Mutating a nanobody against a bacterial glutathione S-transferase family protein

The target is a bacterial glutathione S-transferase family protein: MKLYDNKMANSPRKVRMFMAEKNIDDIEMIEIDMMKGEHKTPEYRAIAPNSRIPALQLDDGTVIMESTAICRYLESLYPEPNLFGESPMEIASIEMWQARIYNELMIPLAMGFRHLHPAMSGLETQNKEYGEIQKNIGIKSLKYFNGVLSESKFVAGERYTFADIQMITTTDFFIGLNRLEIKDYPEIERHTALMSQRESFSA

Starting nanobody: QLQLVESGGGLVQAGGSMRLSCAASGSIIYYRIGWHRQAPGKQRELVAAIVVLFGNYDDSVKGRFTISRDNTKNTVYLQMNSLKVEDTAVYYCARARSLSSRDYQYWGQGTQVTVSS

Folding the sequences together gives this model.
Amino acid sequence: MKLYDNKMANSPRKVRMFMAEKNIDDIEMIEIDMMKGEHKTPEYRAIAPNSRIPALQLDDGTVIMESTAICRYLESLYPEPNLFGESPMEIASIEMWQARIYNELMIPLAMGFRHLHPAMSGLETQNKEYGEIQKNIGIKSLKYFNGVLSESKFVAGERYTFADIQMITTTDFFIGLNRLEIKDYPEIERHTALMSQRESFSA
Amino acid sequence: QLQLVESGGGLVQAGGSMRLSCAASGSIIYYRIGWHRQAPGKQRELVAAIVVLFGNYDDSVKGRFTISRDNTKNTVYLQMNSLKVEDTAVYYCARARSLSSRDYQYWGQGTQVTVSS
């Protein structure tokens, strides 16, 4: 299998962290240089029509896109350690939390960054009003998830799961990019410190 | 143990340019990297930081300094243009605890930059 990757992008980091947690080392890693536009070439679009990274290509040529879908496929091939839940309720809880983080936290913070940051002015048709609205939604969500983590060691309970991968890749990336202060969210800061003790943090 | 090694400092005339390099022995991709400076008798101050590919600058250097990185060399750069005598300092490269942290944990030994009038 081949994983099309970029070390500077947020979504591929989720797959690399997932693989590191499972000691998966038999997948060929292929770097796509997004700064040079390699993701928009006809060669890459033949693999990933939406020009997005990551993409997992199977040995028969089948392609799985979406970082969460890729991780779920890898869970079925490499079941230990379990990261997506065992009971129906645990599975639903992990999916609920990872989806809520993606939709309620990552998307608003990403839109805040893309529409407000000066370096993005050449890459985005920026709308500053929209950017401010989205950043404020993201800040409210940071406060909410800080509260969730004040009552739970890990995002979905007492053990490390894919919901923690979704959380750390979101918060570590977008707090910094939005010029926010992690010290204002002490339980997110604690969770970040907990994640940084794992080898997967630098994967 | 992570090591950060600065290079490229020296003597330059006011109005000149200089590029500093910070070579790392370990991962810097998922960490905030900052260039700091310390003038004689003053406290160390942040002048530029890079989060992923995006630079942020102190107002005193904005428009004159550019922070960048080369991942193939595991190196962060500080391009300094239109240098002023006030830019004279020892320049330090530092890595924070994470992308989101401004708590710089690992420091280089520093490189002297001297701007003559």
């Amino acid at each position: 299998m081949k994983l099309y990757d970029n070390k500077m992008a947020n979504s591929p980091r989720k797959v690399r962290m997932f693989m590191a947690e499972k000691n998966i080392d038999d997948i060929e890693m292929i770097e796509i240089d997004m700064m040079k536009g390699e993701h928009k070439t006809p060669e890459y679009r033949a693999i990933a029509p939406n020009s997005r990274i990551p993409a997992l290509q199977l040995d028969d040529g089948t392609v799985i896109m979406e970082s969460t879908a890729i991780c779920r496929y890898l869970e079925s091939l490499y079941p230990e350690p379990n990261l997506f839940g065992e009971s129906p309720m645990e599975i639903a809880s992990i999916e609920m939390w990872q989806a809520r983080i993606y939709n309620e936290l990552m998307i608003p913070l990403a839109m805040g960054f893309r529409h407000l940051h000066p370096a993005m002015s050449g890459l985005e048709t920026q709308n500053k009003e929209y950017g401010e609205i989205q950043k404020n939604i993201g800040i409210k969500s940071l406060k909410y998830f800080n509260g969730v983590l004040s009552e739970s060691k890990f995002v979905a309970g007492e053990r490390y799961t894919f919901a923690d991968i979704q959380m750390i890749t979101t918060t570590d990336f977008f707090i910094g990019l939005n010029r926010l202060e992690i010290k204002d969210y002490p339980e997110i800061e604690r969770h970040t410190a907990l994640m940084s003790q794992r080898e997967s943090f630098s994967a | 143990q992570l090591q950060l090694v600065e290079s490229g400092g020296g003597l330059v005339q006011a109005g000149g340019s200089m590029r500093l390099s910070c070579a790392a022995s370990g991962s810097i991709i998922y960490y905030r990297i900052g260039w700091h400076r310390q003038a004689p008798g003053k406290q160390r101050e942040l002048v530029a930081a890079i989060v992923v590919l995006f630079g942020n600058y102190d107002d005193s250097v904005k428009g004159r300094f550019t922070i960048s990185r080369d991942n193939t060399k595991n190196t962060v750069y500080l391009q300094m243009n239109s240098l002023k005598v006030e830019d004279t300092a020892v320049y330090y490269c530092a890595r924070a605890r994470s992308l989101s942290s401004r708590d710089y944990q690992y420091w280089g030994q520093g490189t002297q930059v001297t701007v003559s009038s």

All structures and outcomes here are computed rather than measured, with each mutation judged by how its predicted interface scores against that of the design it came from.

1. Q: The starting nanobody is the first template, meaning the best design so far. Its CDR2 residue Val52 rests against target Met8 and Phe173. What does V52G do? A: Predicted binding is about the same, and the template is kept. Gly52 only grazes Met8, and binder Phe54 leaves target His117 and Ala119. New hydrogen bonds may compensate, running from binder Tyr30 to the backbone of target Ala203 and from binder Asn56 to target His117.

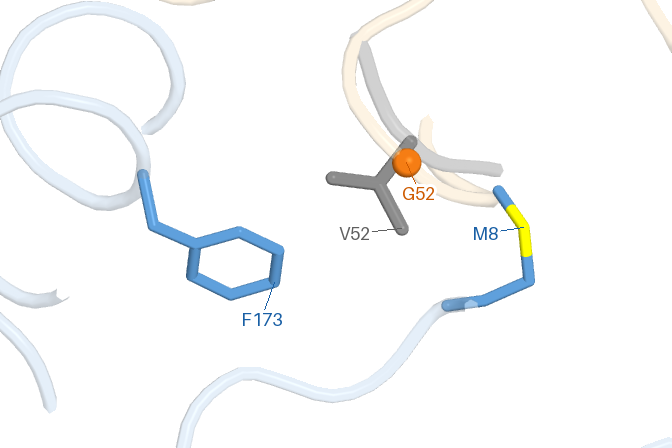
V52G is shown with the old side chain in gray, the new residue in orange, and target Met8 and Phe173 in blue. Only one of the repeated predictions is pictured each time, with dashes for its possible hydrogen bonds; some don't hold up in repeat predictions, and the text doesn't count them.

2. Q: Ser98 in CDR3 forms a hydrogen bond with target Asp172. How does S98N fare? A: The variant is far inferior by the score and cannot be placed reliably on the target. Asparagine can also form hydrogen bonds, so its greater size may be the difficulty.

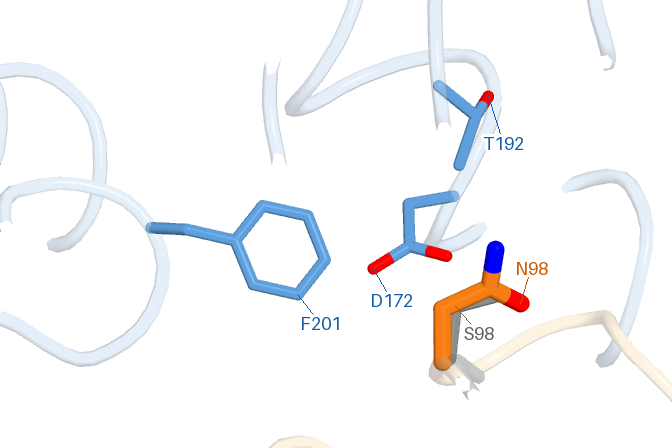
S98N is overlaid on the template's pose beside target Asp172, Thr192 and Phe201.

3. Q: Ser100 in CDR3 hydrogen-bonds to target Asp172 through both backbone and side chain, and touches target Ile175 and Ile182. What follows from S100F? A: Predicted binding is much weaker, and no trustworthy arrangement of the complex emerges. Phenylalanine lacks the serine hydroxyl, and its ring is probably too large for this spot.

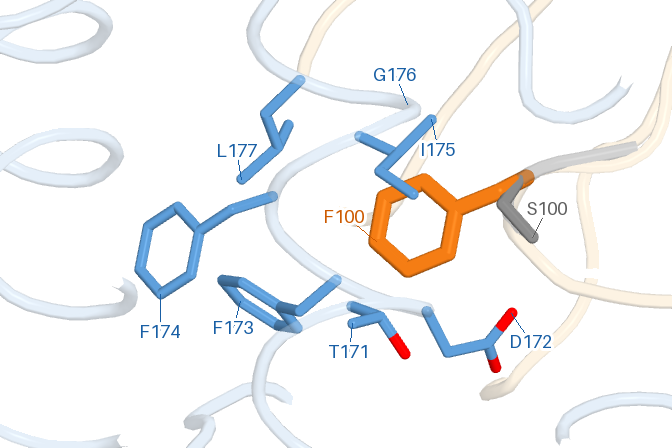
S100F is overlaid on the template's pose along target residues Thr171 to Leu177.

4. Q: Asn56 in CDR2 makes a hydrogen bond to target Arg179. What is the effect of N56D? A: Predicted binding is stronger, and this variant becomes the template. Asp56 forms a salt bridge with Arg179. Aspartate has nearly the shape of asparagine, so it likely adds charge attraction without disturbing the fit.

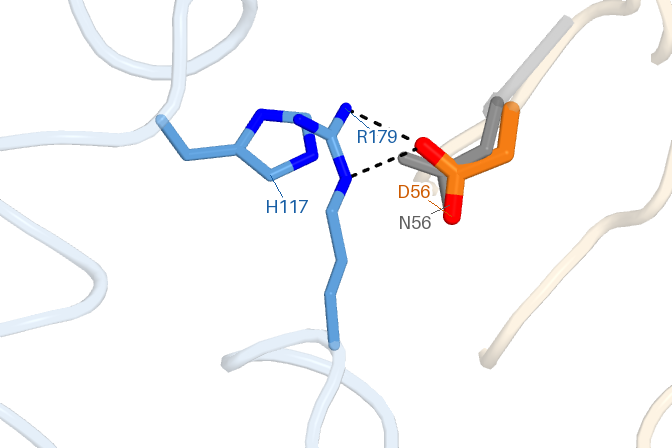
N56D appears with target His117 and Arg179.

5. Q: Val51 in CDR2 lies against target Leu177. How does V51P compare? A: By the score, it is far inferior. Pro51 makes no lasting contact, binder Val52 and Phe54 lose target Met8 and Leu177 respectively, and the salt bridge from binder Asp56 disappears. Proline restricts the backbone and has no amide hydrogen, so it may distort much of CDR2.

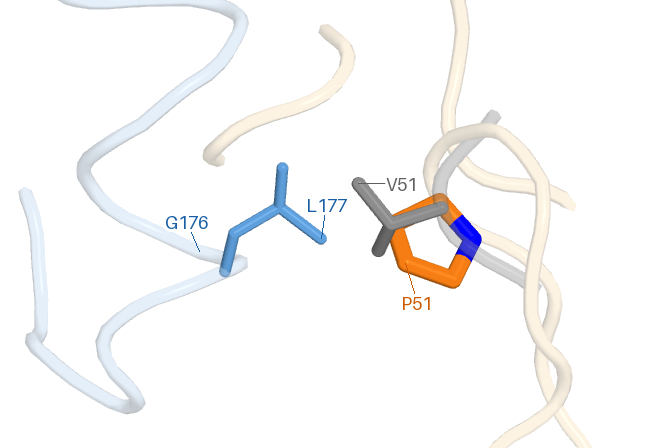
V51P is seen beside target Gly176 and Leu177.

6. Q: In the template, Arg102 of CDR3 forms a salt bridge with target Glu181 and a hydrogen bond to the backbone of target Leu180. What happens with R102L? A: The mutation weakens predicted binding. Leu102 still touches Glu181 but can make neither polar interaction, and binder Ser100 loses its side-chain bond to target Asp172. A nonpolar group seems a poor partner for this acidic patch.

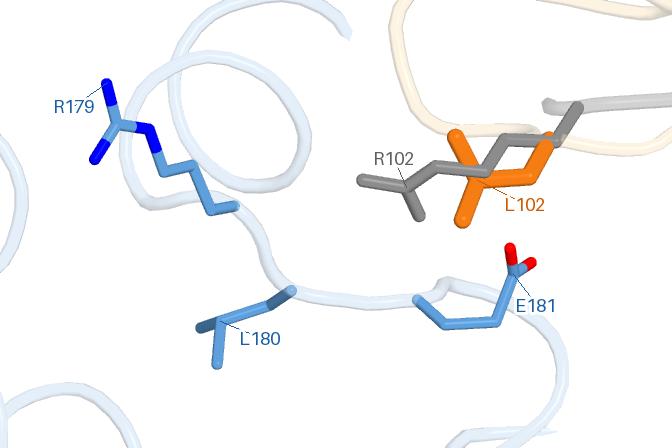
R102L is shown with target Arg179, Leu180 and Glu181.

7. Q: Tyr31 in CDR1 leans on target Phe201 and hydrogen-bonds to target Ser202. What does Y31M change? A: This variant is inferior by the score. Met31 holds no stable contact, probably because a flexible chain replaces neither the flat ring nor its hydroxyl.

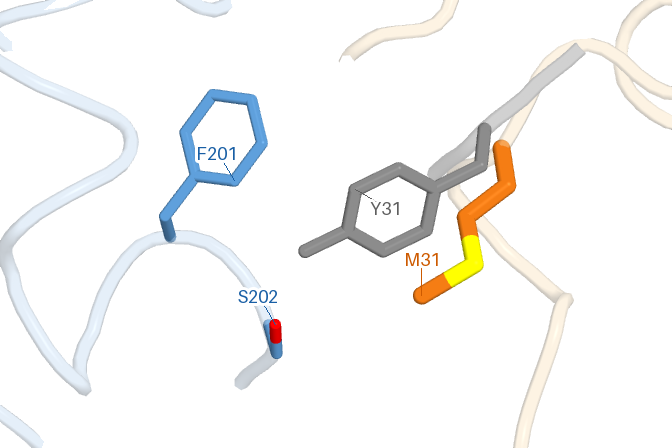
Y31M appears next to target Phe201 and Ser202.

8. Q: Gly55 in CDR2 only brushes target Arg179. How does G55Y turn out? A: Predicted binding is weaker. Tyr55 finds no steady partner, and binder Val51 loses target Leu177. Glycine allows backbone shapes that other residues resist, and this loop may depend on one.

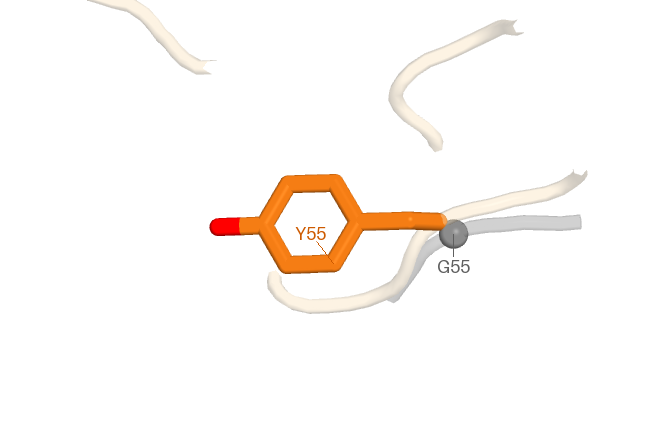
G55Y is shown with no target residue near enough to draw.

9. Q: Leu99 in CDR3 sits against target Asp172 and Phe173, with a hydrogen bond from its backbone to Asp172. What comes of L99V? A: Predicted binding is far weaker. Val99 keeps the Asp172 contacts but misses Phe173. Among other shifts, binder Ser100 trades its bond to the Asp172 side chain for bonds to the target backbone at Thr171 and Asp172. The shorter, beta-branched valine likely cannot reach the aromatic ring and seats the loop differently.

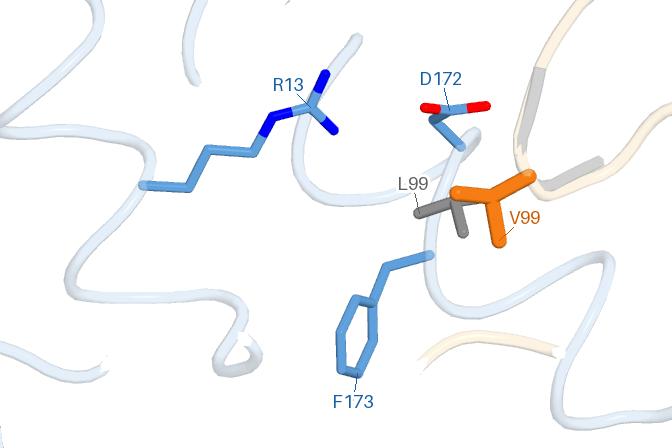
L99V is drawn with target Arg13, Asp172 and Phe173.

10. Q: Binder Ser100 still bonds to target Asp172 and nestles by target Ile175 and Ile182. What does S100Y do? A: The variant is greatly inferior by the score, and its placement on the target is uncertain. Tyrosine has a hydroxyl yet fares like phenylalanine, which suggests that there is no room for a ring.

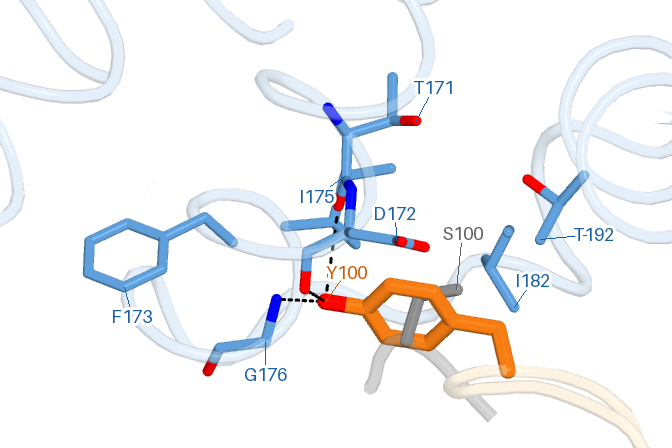
S100Y is overlaid on the template's pose among target residues including Asp172, Ile175 and Ile182.

11. Q: Binder Gly55 has only its glancing contact with target Arg179. What is the result of G55D? A: Predicted binding weakens. Asp55 forms no salt bridge or other lasting contact, so the contacts do not explain the loss. As tyrosine also does worse here, a backbone preference for glycine is plausible.

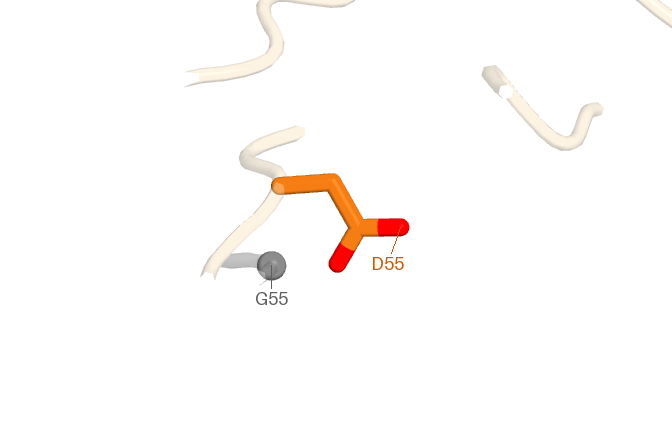
G55D is shown with no target residue within drawing distance.

12. Q: Binder Ser98 retains its hydrogen bond to target Asp172. How does S98E perform? A: It is far inferior by the score. Glu98 touches target Thr192 and comes close to the negative charge of target Glu189, while binder Ser100 swaps its original bonds to Asp172 for bonds to the target backbone. Added length probably displaces the loop, and charge repulsion may contribute.

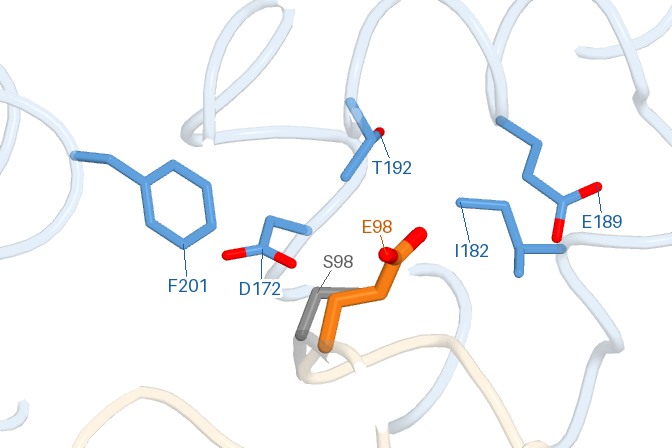
S98E appears with target Asp172, Ile182, Glu189, Thr192 and Phe201.

13. Q: Arg97 in CDR3 has no persistent contact with the target. What does R97G bring? A: The variant is superior by the score and becomes the template, with N56D retained. Gly97 only skims target Ser196 and Phe201, which hardly explains the gain. Removing a bulky charged side chain, or freeing the backbone, may help CDR3 settle.

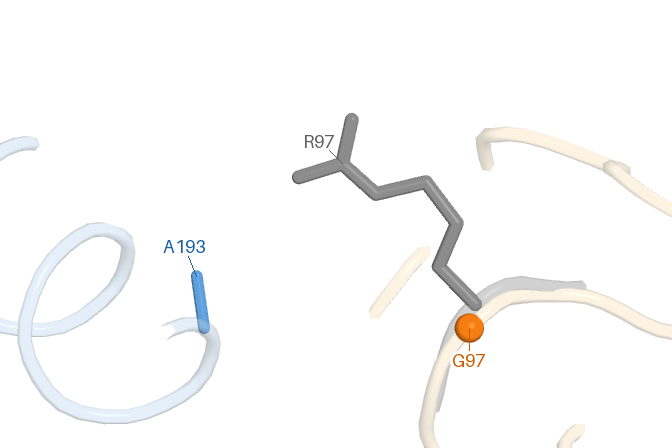
R97G is shown near target Ala193.

14. Q: Tyr30 in CDR1 rests on target Arg13 and hydrogen-bonds to target Arg16 and the backbone of target Lys7. What happens with Y30N? A: Predicted binding is stronger, so the mutation joins N56D and R97G in the template. Asn30 keeps only the Arg13 contact. Binder Val52 gains target Leu177, while binder Ser100 loses target Ile182. These contacts offer no clear explanation, though a smaller residue might let the nanobody sit more comfortably.

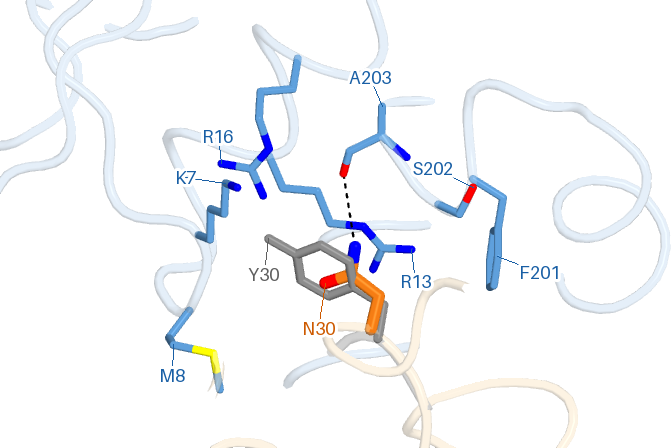
Y30N is seen among target residues including Lys7, Arg13 and Arg16.

15. Q: Binder Ser98 now touches target Phe201 as well as bonding to target Asp172. What is the effect of S98H? A: Predicted binding is much weaker, and the template stands. His98 gives up both contacts and meets target Thr192 instead, while CDR2 loses packing against target Gly176, Leu177 and Arg179. Asparagine, glutamate and histidine differ in chemistry but all exceed serine in size, which points to a tight space.

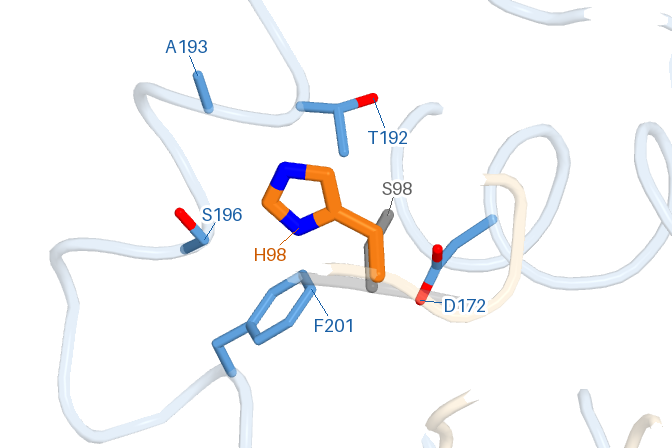
S98H is drawn with target Asp172, Thr192, Ala193, Ser196 and Phe201.

The best design carries Y30N, N56D and R97G, and has a confidently predicted interface that is far superior to the starting one by the score: QLQLVESGGGLVQAGGSMRLSCAASGSIINYRIGWHRQAPGKQRELVAAIVVLFGDYDDSVKGRFTISRDNTKNTVYLQMNSLKVEDTAVYYCARAGSLSSRDYQYWGQGTQVTVSS

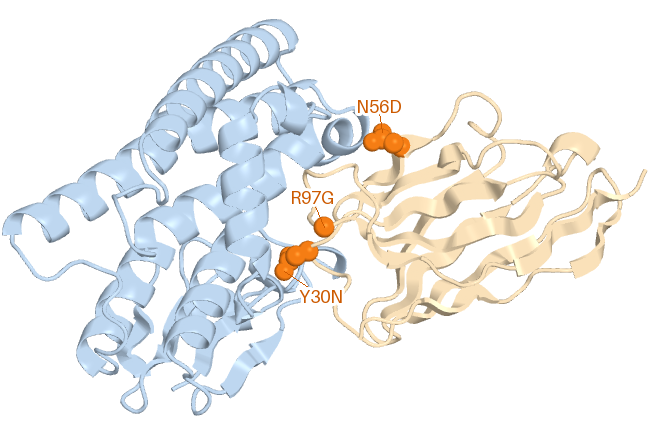
The final complex shows the target in pale blue and the binder in pale orange, with the mutated side chains as orange spheres.

The predictions favor a binder whose CDR3 fits closely around target Asp172 and Phe173. That means small, hydrogen-bonding serines at binder positions 98 and 100, with a leucine between them that is long enough to reach the aromatic ring. They also favor complementary charges along the nearby target loop, where binder Asp56 pairs with target Arg179 and binder Arg102 with target Glu181.

In CDR1, the preference is for tyrosine at 31, against target Phe201 and Ser202, and for asparagine over tyrosine at 30. In CDR2, Val51 and Gly55 appear to support a loop that lays nonpolar side chains on target Met8, Met35, Phe113 and Leu177. Within that loop, position 52 tolerates glycine in the starting design, while Leu53 and Phe54 are untested. At binder position 97, glycine is preferred to an arginine with no target partner.

The predictions argue against larger residues at binder positions 98 and 100, valine at 99, proline at 51, a side chain at 55, and nonpolar replacements that give up the interactions of Tyr31 or Arg102.